The target is a DUF3617 family protein from Hansschlegelia.

Target sequence: MTAGFLRASLAAALGLALGCSPAWAENPFAGTWAPSCDPAPAKVVDNKLATLVFLDGAVKFSDFQCEILGWRKQGKRYRSELTCFKKGAEPVKRELAVRQIGEKLKVVVSEGAYAKILERCGN

Starting binder sequence: SVEALAARYRRASPEERRAMRRSFRGSPAFDRLLREFAAARPGASPEEIGDLAFRHFLWVELPELLQ

Predicted starting complex, target first:
Amino acid sequence: MTAGFLRASLAAALGLALGCSPAWAENPFAGTWAPSCDPAPAKVVDNKLATLVFLDGAVKFSDFQCEILGWRKQGKRYRSELTCFKKGAEPVKRELAVRQIGEKLKVVVSEGAYAKILERCGN
Amino acid sequence: SVEALAARYRRASPEERRAMRRSFRGSPAFDRLLREFAAARPGASPEEIGDLAFRHFLWVELPELLQ
């Protein structure tokens, strides 16, 4: 069922090391991410506020819902423009930068909107 | 789900996008967003207004309606 195209998908994943990504590159970050998946009691609220969710073509953090407009990969860094939506506000454009650090990510959204080092929570 | 609908919309042709927007006309939230975005962007085309308002509706309003 996943013959030639799955191998091309694996080659695209291996191609991440070559620093070239197609427009439809799969999002390996899908899931829920937080500074800690088991935070100390004193940090639970801050940890929840910093939790970020990657979806297919989108990222949610704070009270923003943002569309990921297209990934560009350079080494271990991924960048995309975002269009961010928030109730009662005009849509805003932001820049998303993600850097892989082992099994963690450093995620930054421009103009001070977000900046954290995160681990994947749950499966 | 909203994620699936948003992905379908993102990949849709202009004609399919218009059909999807039309299918949600009559929703007070979407009709309101169309008016608000049109007022805020008097130089924008109906297509631009519809597209932006619908994406806002999908990500912001629809999840609340489905909860």

All structures and binding outcomes here come from computational prediction, and none has been measured.

## Round 1: Arg10Thr

The predicted result for Arg10Thr is a setback. In the binder's first helix, Arg10 forms a salt bridge with target Asp56. Threonine only grazes target Glu67, and the binder shifts its pose. A short, neutral side chain probably lacks the reach and charge needed here, and the starting design remains the current lead.

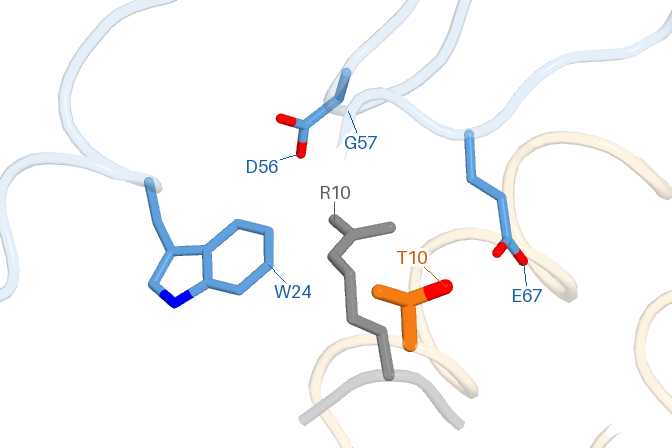
Arg10Thr near target Trp24, Asp56, Gly57 and Glu67, with the old side chain gray, the new one orange and target residues blue. Here and below, any dashes link polar atoms that lie close in one sampled model; the text follows the consensus of the predictions, so the two can differ.

## Round 2: Arg55Lys

Introduced into the binder, Arg55Lys severely compromises predicted affinity. Arg55, in the fourth helix, lies against target Glu67 and Phe85 and forms a salt bridge with the glutamate. Lysine keeps the charge, yet the variant cannot be placed reliably on the target and is dropped. Arginine's longer reach and flat guanidinium group may be what serve an acid and an aromatic ring together.

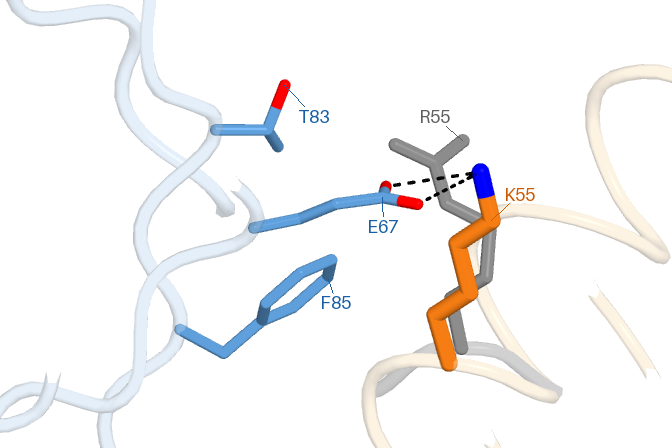
Arg55Lys with target Glu67, Thr83 and Phe85.

## Round 3: Arg41His

The computed binding call for Arg41His is essentially no change. This binder loop position trades a salt bridge with target Glu90 for a hydrogen bond to the same residue. Either polar contact appears adequate, and the current lead keeps arginine.

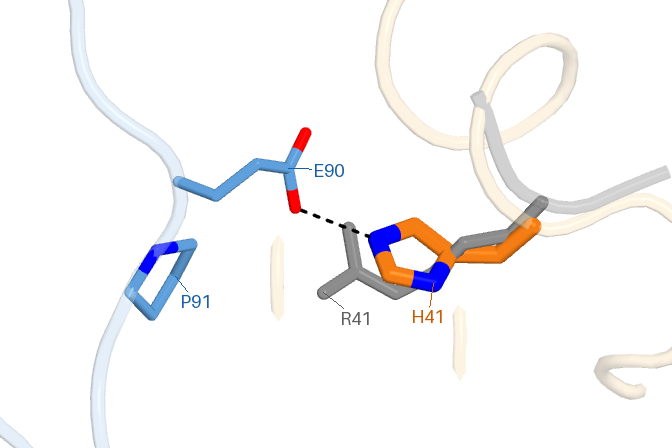
Arg41His beside target Glu90 and Pro91.

## Round 4: Val60Phe

Under Val60Phe, the modelled interface becomes much weaker. Val60, in the binder's fourth helix, nestles against target Phe85, Lys86 and Lys87. No dependable complex emerges with phenylalanine, whose rigid ring may be too bulky for a spot that fits valine. The substitution is not kept.

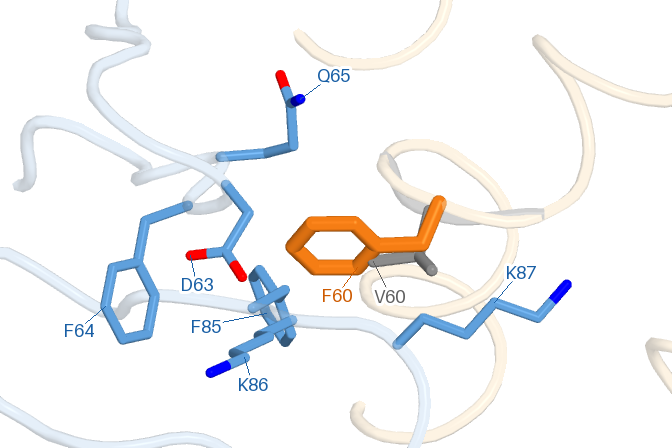
Val60Phe, overlaid on the earlier pose, with target Asp63, Phe64, Gln65, Phe85, Lys86 and Lys87.

## Round 5: Glu61Tyr

Consider Glu61Tyr. Relative to the current lead, predicted affinity is lowered. Glu61, also in the binder's fourth helix, forms a salt bridge with target Lys87. Tyrosine rests against that lysine but offers no opposite charge, which may account for the decline. Glutamate stays.

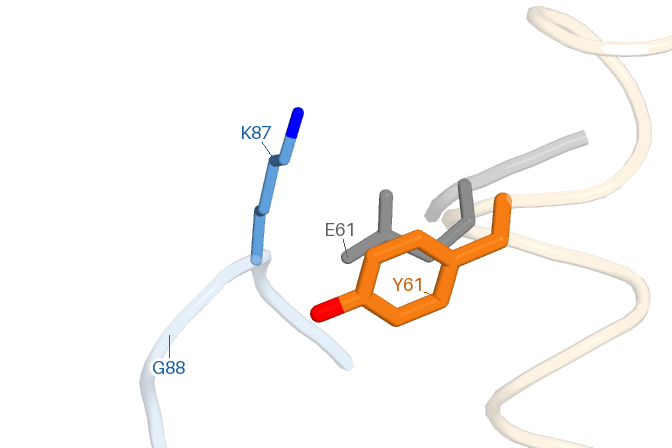
Glu61Tyr next to target Lys87 and Gly88.

## Round 6: Trp59Tyr

Introducing Trp59Tyr sharply decreases predicted affinity. From the binder's fourth helix, Trp59 covers target Ala58, Lys60, Gln65, Glu67 and Phe85 and hydrogen bonds to Glu67. Tyrosine retains that bond and the contacts with Gln65, Glu67 and Phe85, adding a backbone hydrogen bond with Gln65, but it no longer reaches Ala58 or Lys60.

Elsewhere, binder Arg10 exchanges its salt bridge with target Asp56 for contact with target Gly57 and Glu67, and binder Glu61 loses its bridge to target Lys87. The smaller ring apparently cannot replace the indole's broad surface, so tryptophan is retained.

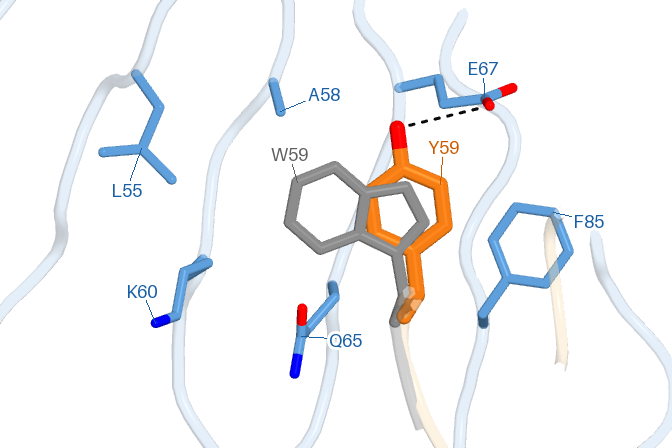
Trp59Tyr among target Leu55, Ala58, Lys60, Gln65, Glu67 and Phe85.

## Round 7: Glu64Gln

For Glu64Gln, the prediction is a neutral change. Glu64, late in the binder's fourth helix, leans on target Lys87 and forms a salt bridge with it. Glutamine only brushes the lysine, and the bridge from binder Glu61 also disappears. These ion pairs therefore seem dispensable in this variant, though the current lead is not replaced.

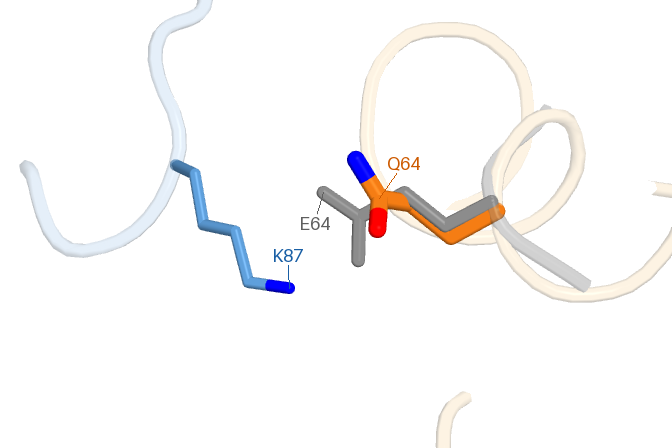
Glu64Gln and target Lys87, with the old binder superimposed on the new pose.

## Round 8: Ala40Lys

Ala40Lys gives the binder an improved predicted affinity. Ala40, in the third helix, hardly reaches target Glu90, whereas lysine lies along it and forms a salt bridge. Binder Arg10 also gains contact with target Gly57. A long, positive side chain plausibly makes better use of an acid already paired with binder Arg41. This variant becomes the current lead.

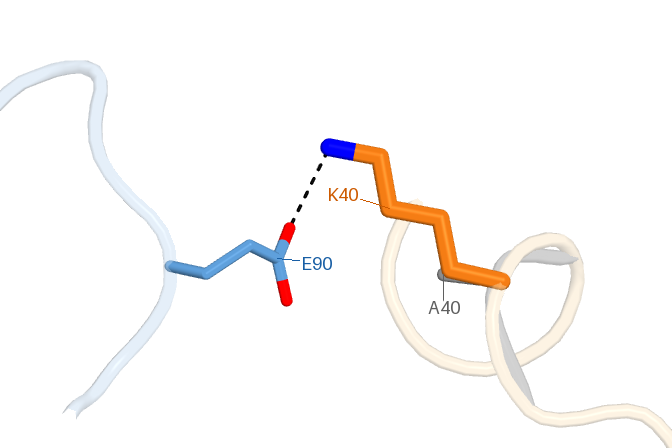
Ala40Lys and target Glu90, with the old binder superimposed on the new pose.

## Round 9: Trp59Arg

The computed call for Trp59Arg is a large loss. In the current lead, binder Trp59 keeps its earlier contacts, including the hydrogen bond to target Glu67, and also touches target Leu55. Arginine could in principle pair with Glu67, but the variant yields no trustworthy pose and is discarded. As with tyrosine, the likely deficit is the wide, flat indole surface.

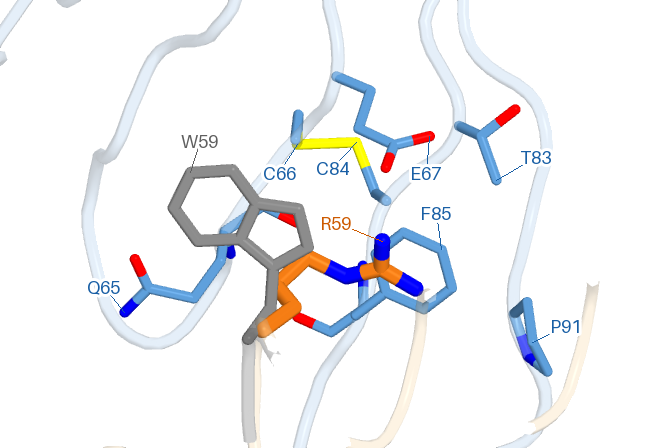
Trp59Arg, overlaid on the earlier pose, with target Gln65, Cys66, Glu67, Thr83, Cys84, Phe85 and Pro91.

## Round 10: Arg10Ala

With Arg10Ala, the interface is expected to weaken. Binder Arg10 bridges to target Asp56 and touches Gly57, while alanine contacts target Trp24 instead. That small nonpolar contact does not seem to compensate. As with threonine, the result suggests a need for a long polar side chain, and arginine stays.

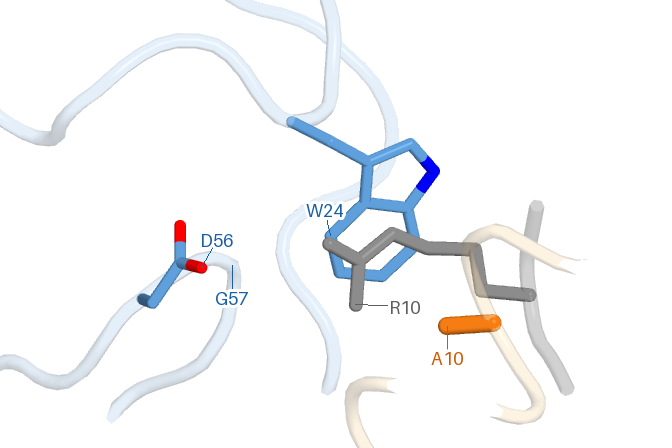
Arg10Ala near target Trp24, Asp56 and Gly57.

## Round 11: Arg8Tyr

Next is Arg8Tyr, which neither raises nor lowers predicted affinity appreciably. Neither residue makes a consistent target contact from this position in the binder's first helix, which probably explains the indifference. Binder Glu3 gains some contact with target Lys60, without evident benefit. The current lead is unchanged.

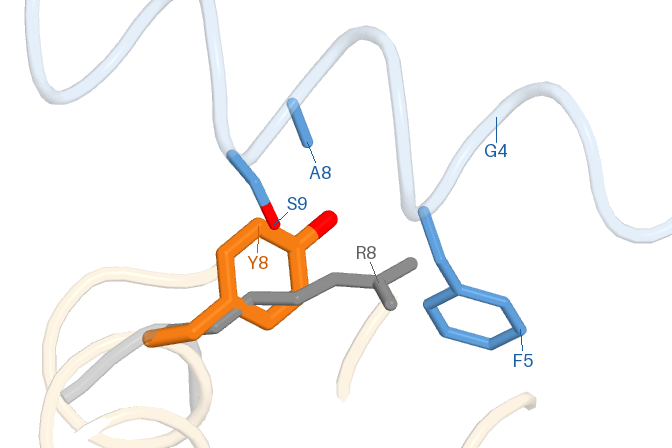
Arg8Tyr with target Gly4, Phe5, Ala8 and Ser9, the old binder superimposed on the new pose.

## Round 12: Glu64Lys

Introducing Glu64Lys greatly decreases predicted affinity. The salt bridge from binder Glu64 to target Lys87 gives way to a positive charge close to that lysine. Since neutral glutamine is tolerated, repulsion is a likelier cause than the missing bridge. The substitution is rejected.

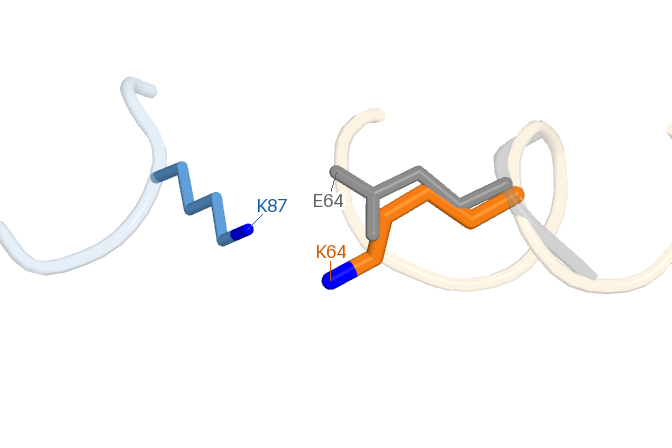
Glu64Lys beside target Lys87.

## Round 13: Arg11Tyr

In summary, Arg11Tyr is a predicted improvement. Arg11, in the binder's first helix, touches target Trp24 in the starting design but forms a salt bridge with target Asp56 in the current lead. Tyrosine hydrogen bonds to Asp56 and also rests against it. A rigid ring that combines surface contact with a hydrogen bond may suit this target loop better than a flexible charge. Tyr11 joins Lys40 in the current lead.

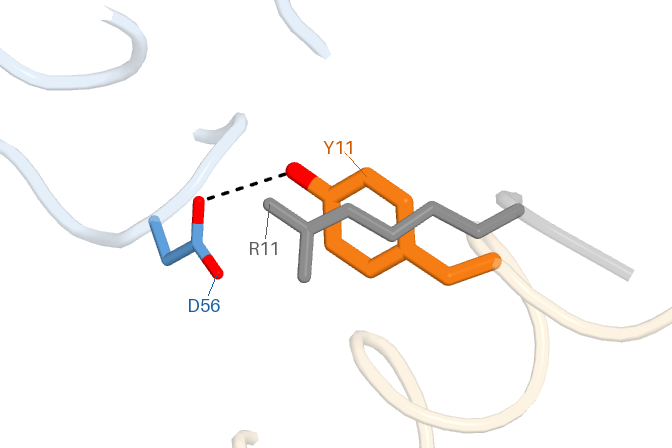
Arg11Tyr beside target Asp56.

## Round 14: Arg10His

Placed in the binder, Arg10His compromises predicted affinity. With Tyr11 at target Asp56, binder Arg10 now hydrogen bonds to the backbones of target Gly57 and Ile68 and lies against Gly57. Histidine keeps only the bond to Ile68. Like threonine and alanine, it is shorter than arginine and probably cannot span the same sites, so it is not adopted.

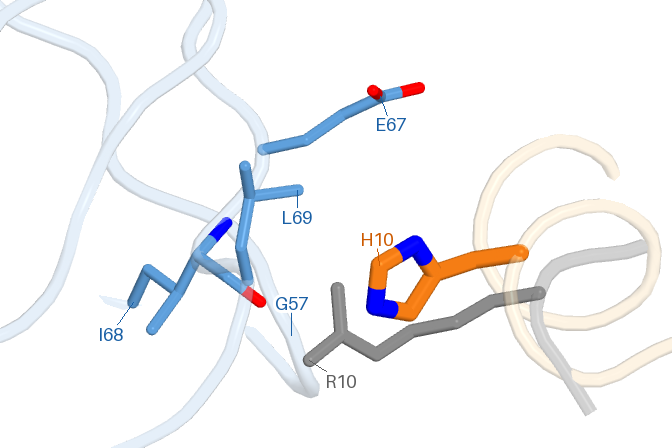
Arg10His with target Gly57, Glu67, Ile68 and Leu69.

## Round 15: Val60Asp

The modelled binding call for Val60Asp is a heavy loss. Binder Val60 still sits against target Phe85, Lys86 and Lys87, whereas the aspartate variant has no reliable placement. Despite the nearby lysines, the surface here may be largely nonpolar, made of the phenyl ring and lysine carbon chains, and costly for a carboxylate to occupy. Valine is retained.

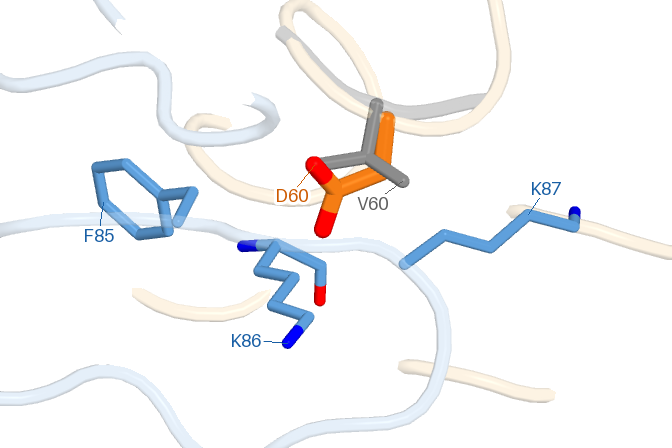
Val60Asp, overlaid on the earlier pose, with target Phe85, Lys86 and Lys87.

## Round 16: His56Tyr

Under His56Tyr, the predicted interface becomes stronger. His56, in the binder's fourth helix, contacts target Phe85 and hydrogen bonds to the backbones of target Lys86 and Ala89. Tyrosine keeps the Phe85 contact and bonds to the backbone of target Gly88 instead. Its larger ring and hydroxyl may fit this loop better, although the contacts alone do not explain the gain.

Binder Glu61 also loses its bridge to target Lys87, so that bridge is unlikely to be the whole explanation for Glu61Tyr. Tyr56 is carried into the current lead.

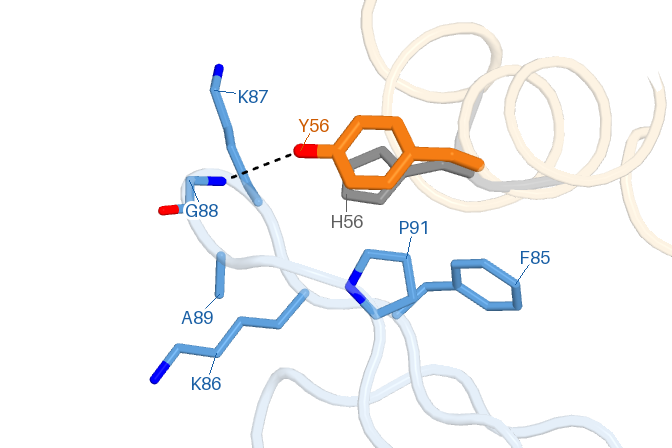
His56Tyr with target Phe85, Lys86, Lys87, Gly88, Ala89 and Pro91.

## Round 17: Leu52Ile

Consider Leu52Ile, for which predicted affinity is about that of the current lead. From the binder's fourth helix, both isomers contact target Phe85 and Pro91, though binder Trp59 loses touch with target Lys60 in the variant. This nonpolar patch seems to accept either branching pattern. Leucine stays.

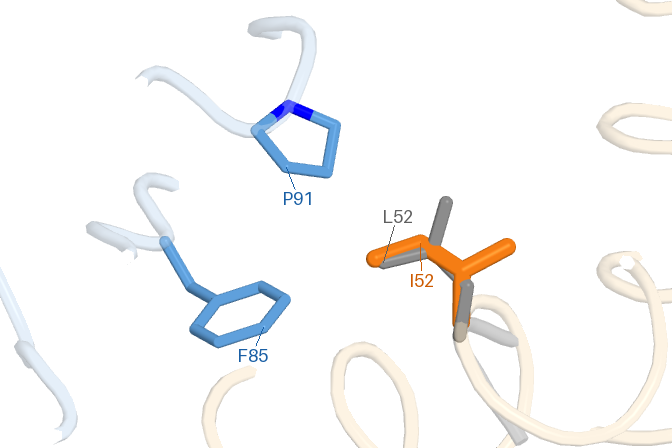
Leu52Ile against target Phe85 and Pro91.

## Round 18: Gly50Ala

Introducing Gly50Ala leaves predicted affinity essentially unchanged. Alanine generally favors helices more than glycine does, but this position in the binder's fourth helix has no lasting target contact with either residue. The current lead keeps glycine.

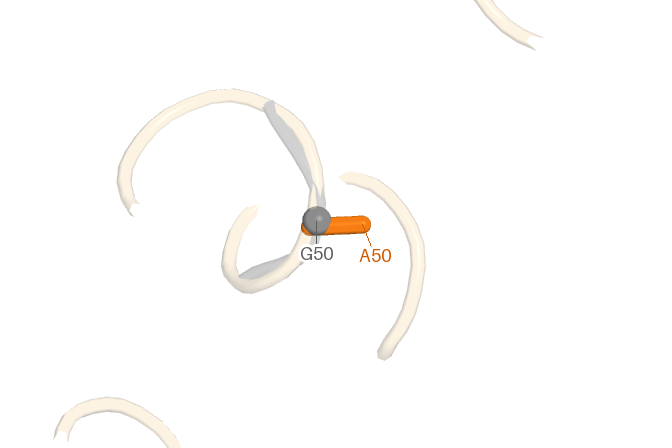
Gly50Ala, with the old binder superimposed on the new pose and no target residue near enough to draw.

## Round 19: Val60Lys

The prediction for Val60Lys is a setback. The new binder lysine preserves valine's contacts with target Phe85, Lys86 and Lys87. It adds hydrogen bonds to target Gln65 and the backbone of target Asp63, plus a backbone hydrogen bond with Lys87. However, binder Trp59 loses contact with target Lys60 and Glu67, and binder Glu64 no longer leans on Lys87.

Lysine's flexible carbon chain may partly mimic valine, which would explain a milder penalty than with phenylalanine or aspartate. Its new bonds apparently fail to offset the disturbance to its neighbors, and it is not kept.

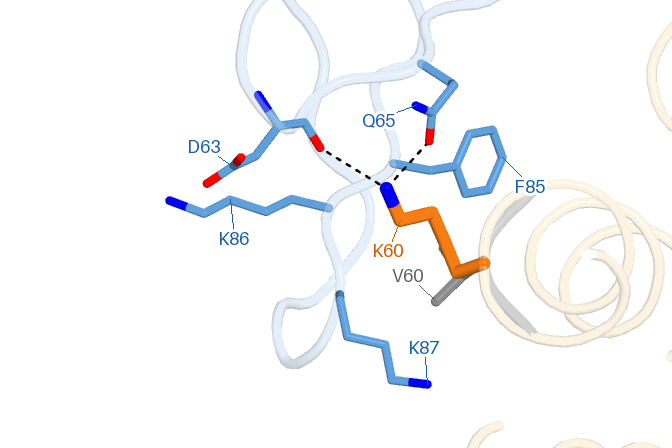
Val60Lys with target Asp63, Gln65, Phe85, Lys86 and Lys87.

## The final design

The best design overall carries Arg11Tyr, Ala40Lys and His56Tyr. Its predicted binding is far better than that of the starting design, and its interface is modelled with confidence.

Final binder sequence: SVEALAARYRYASPEERRAMRRSFRGSPAFDRLLREFAAKRPGASPEEIGDLAFRYFLWVELPELLQ

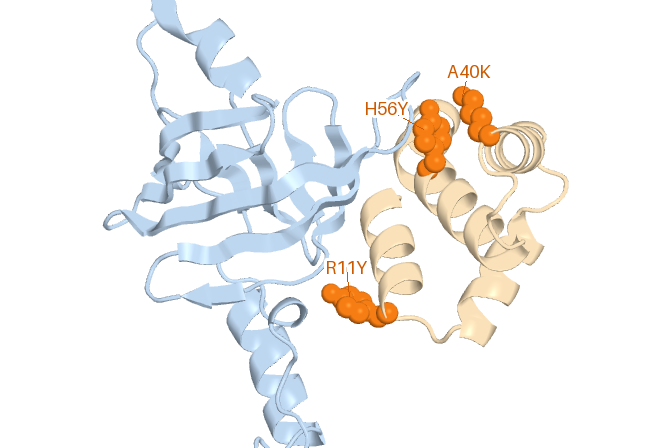
The final complex, with the target pale blue, the binder pale orange and side chains that differ from the start as orange spheres.

## What the target wants from a binder

The predictions favor an interface centered on the binder's fourth helix, laid over target Glu67 and Phe85. Binder position 59 calls for tryptophan's broad ring, position 55 for arginine rather than lysine, and position 60 for a compact nonpolar residue such as valine. Tyrosine is preferred to histidine at 56, while leucine or isoleucine serves at 52, against target Phe85 and Pro91.

Polar contacts flank this core. In the binder's first helix, the predictions favor arginine at 10, reaching the target backbone at Gly57 and Ile68, and tyrosine at 11, against target Trp24 and Asp56. Target Glu90 is well served by lysine at binder position 40 and arginine or histidine at 41. Binder Glu3 pairs with target Lys60 and binder Phe37 contacts target Pro91, but neither is tested.

The changes predicted to hurt, and so best avoided, are shorter residues at binder position 10, tyrosine or arginine at 59, bulk or charge at 60, and tyrosine in place of Glu61. Position 64 tolerates a neutral residue, but a positive charge there, facing target Lys87, is strongly disfavored. The substitutions tried at 8 and 50, which lack steady target contacts, offer no predicted benefit.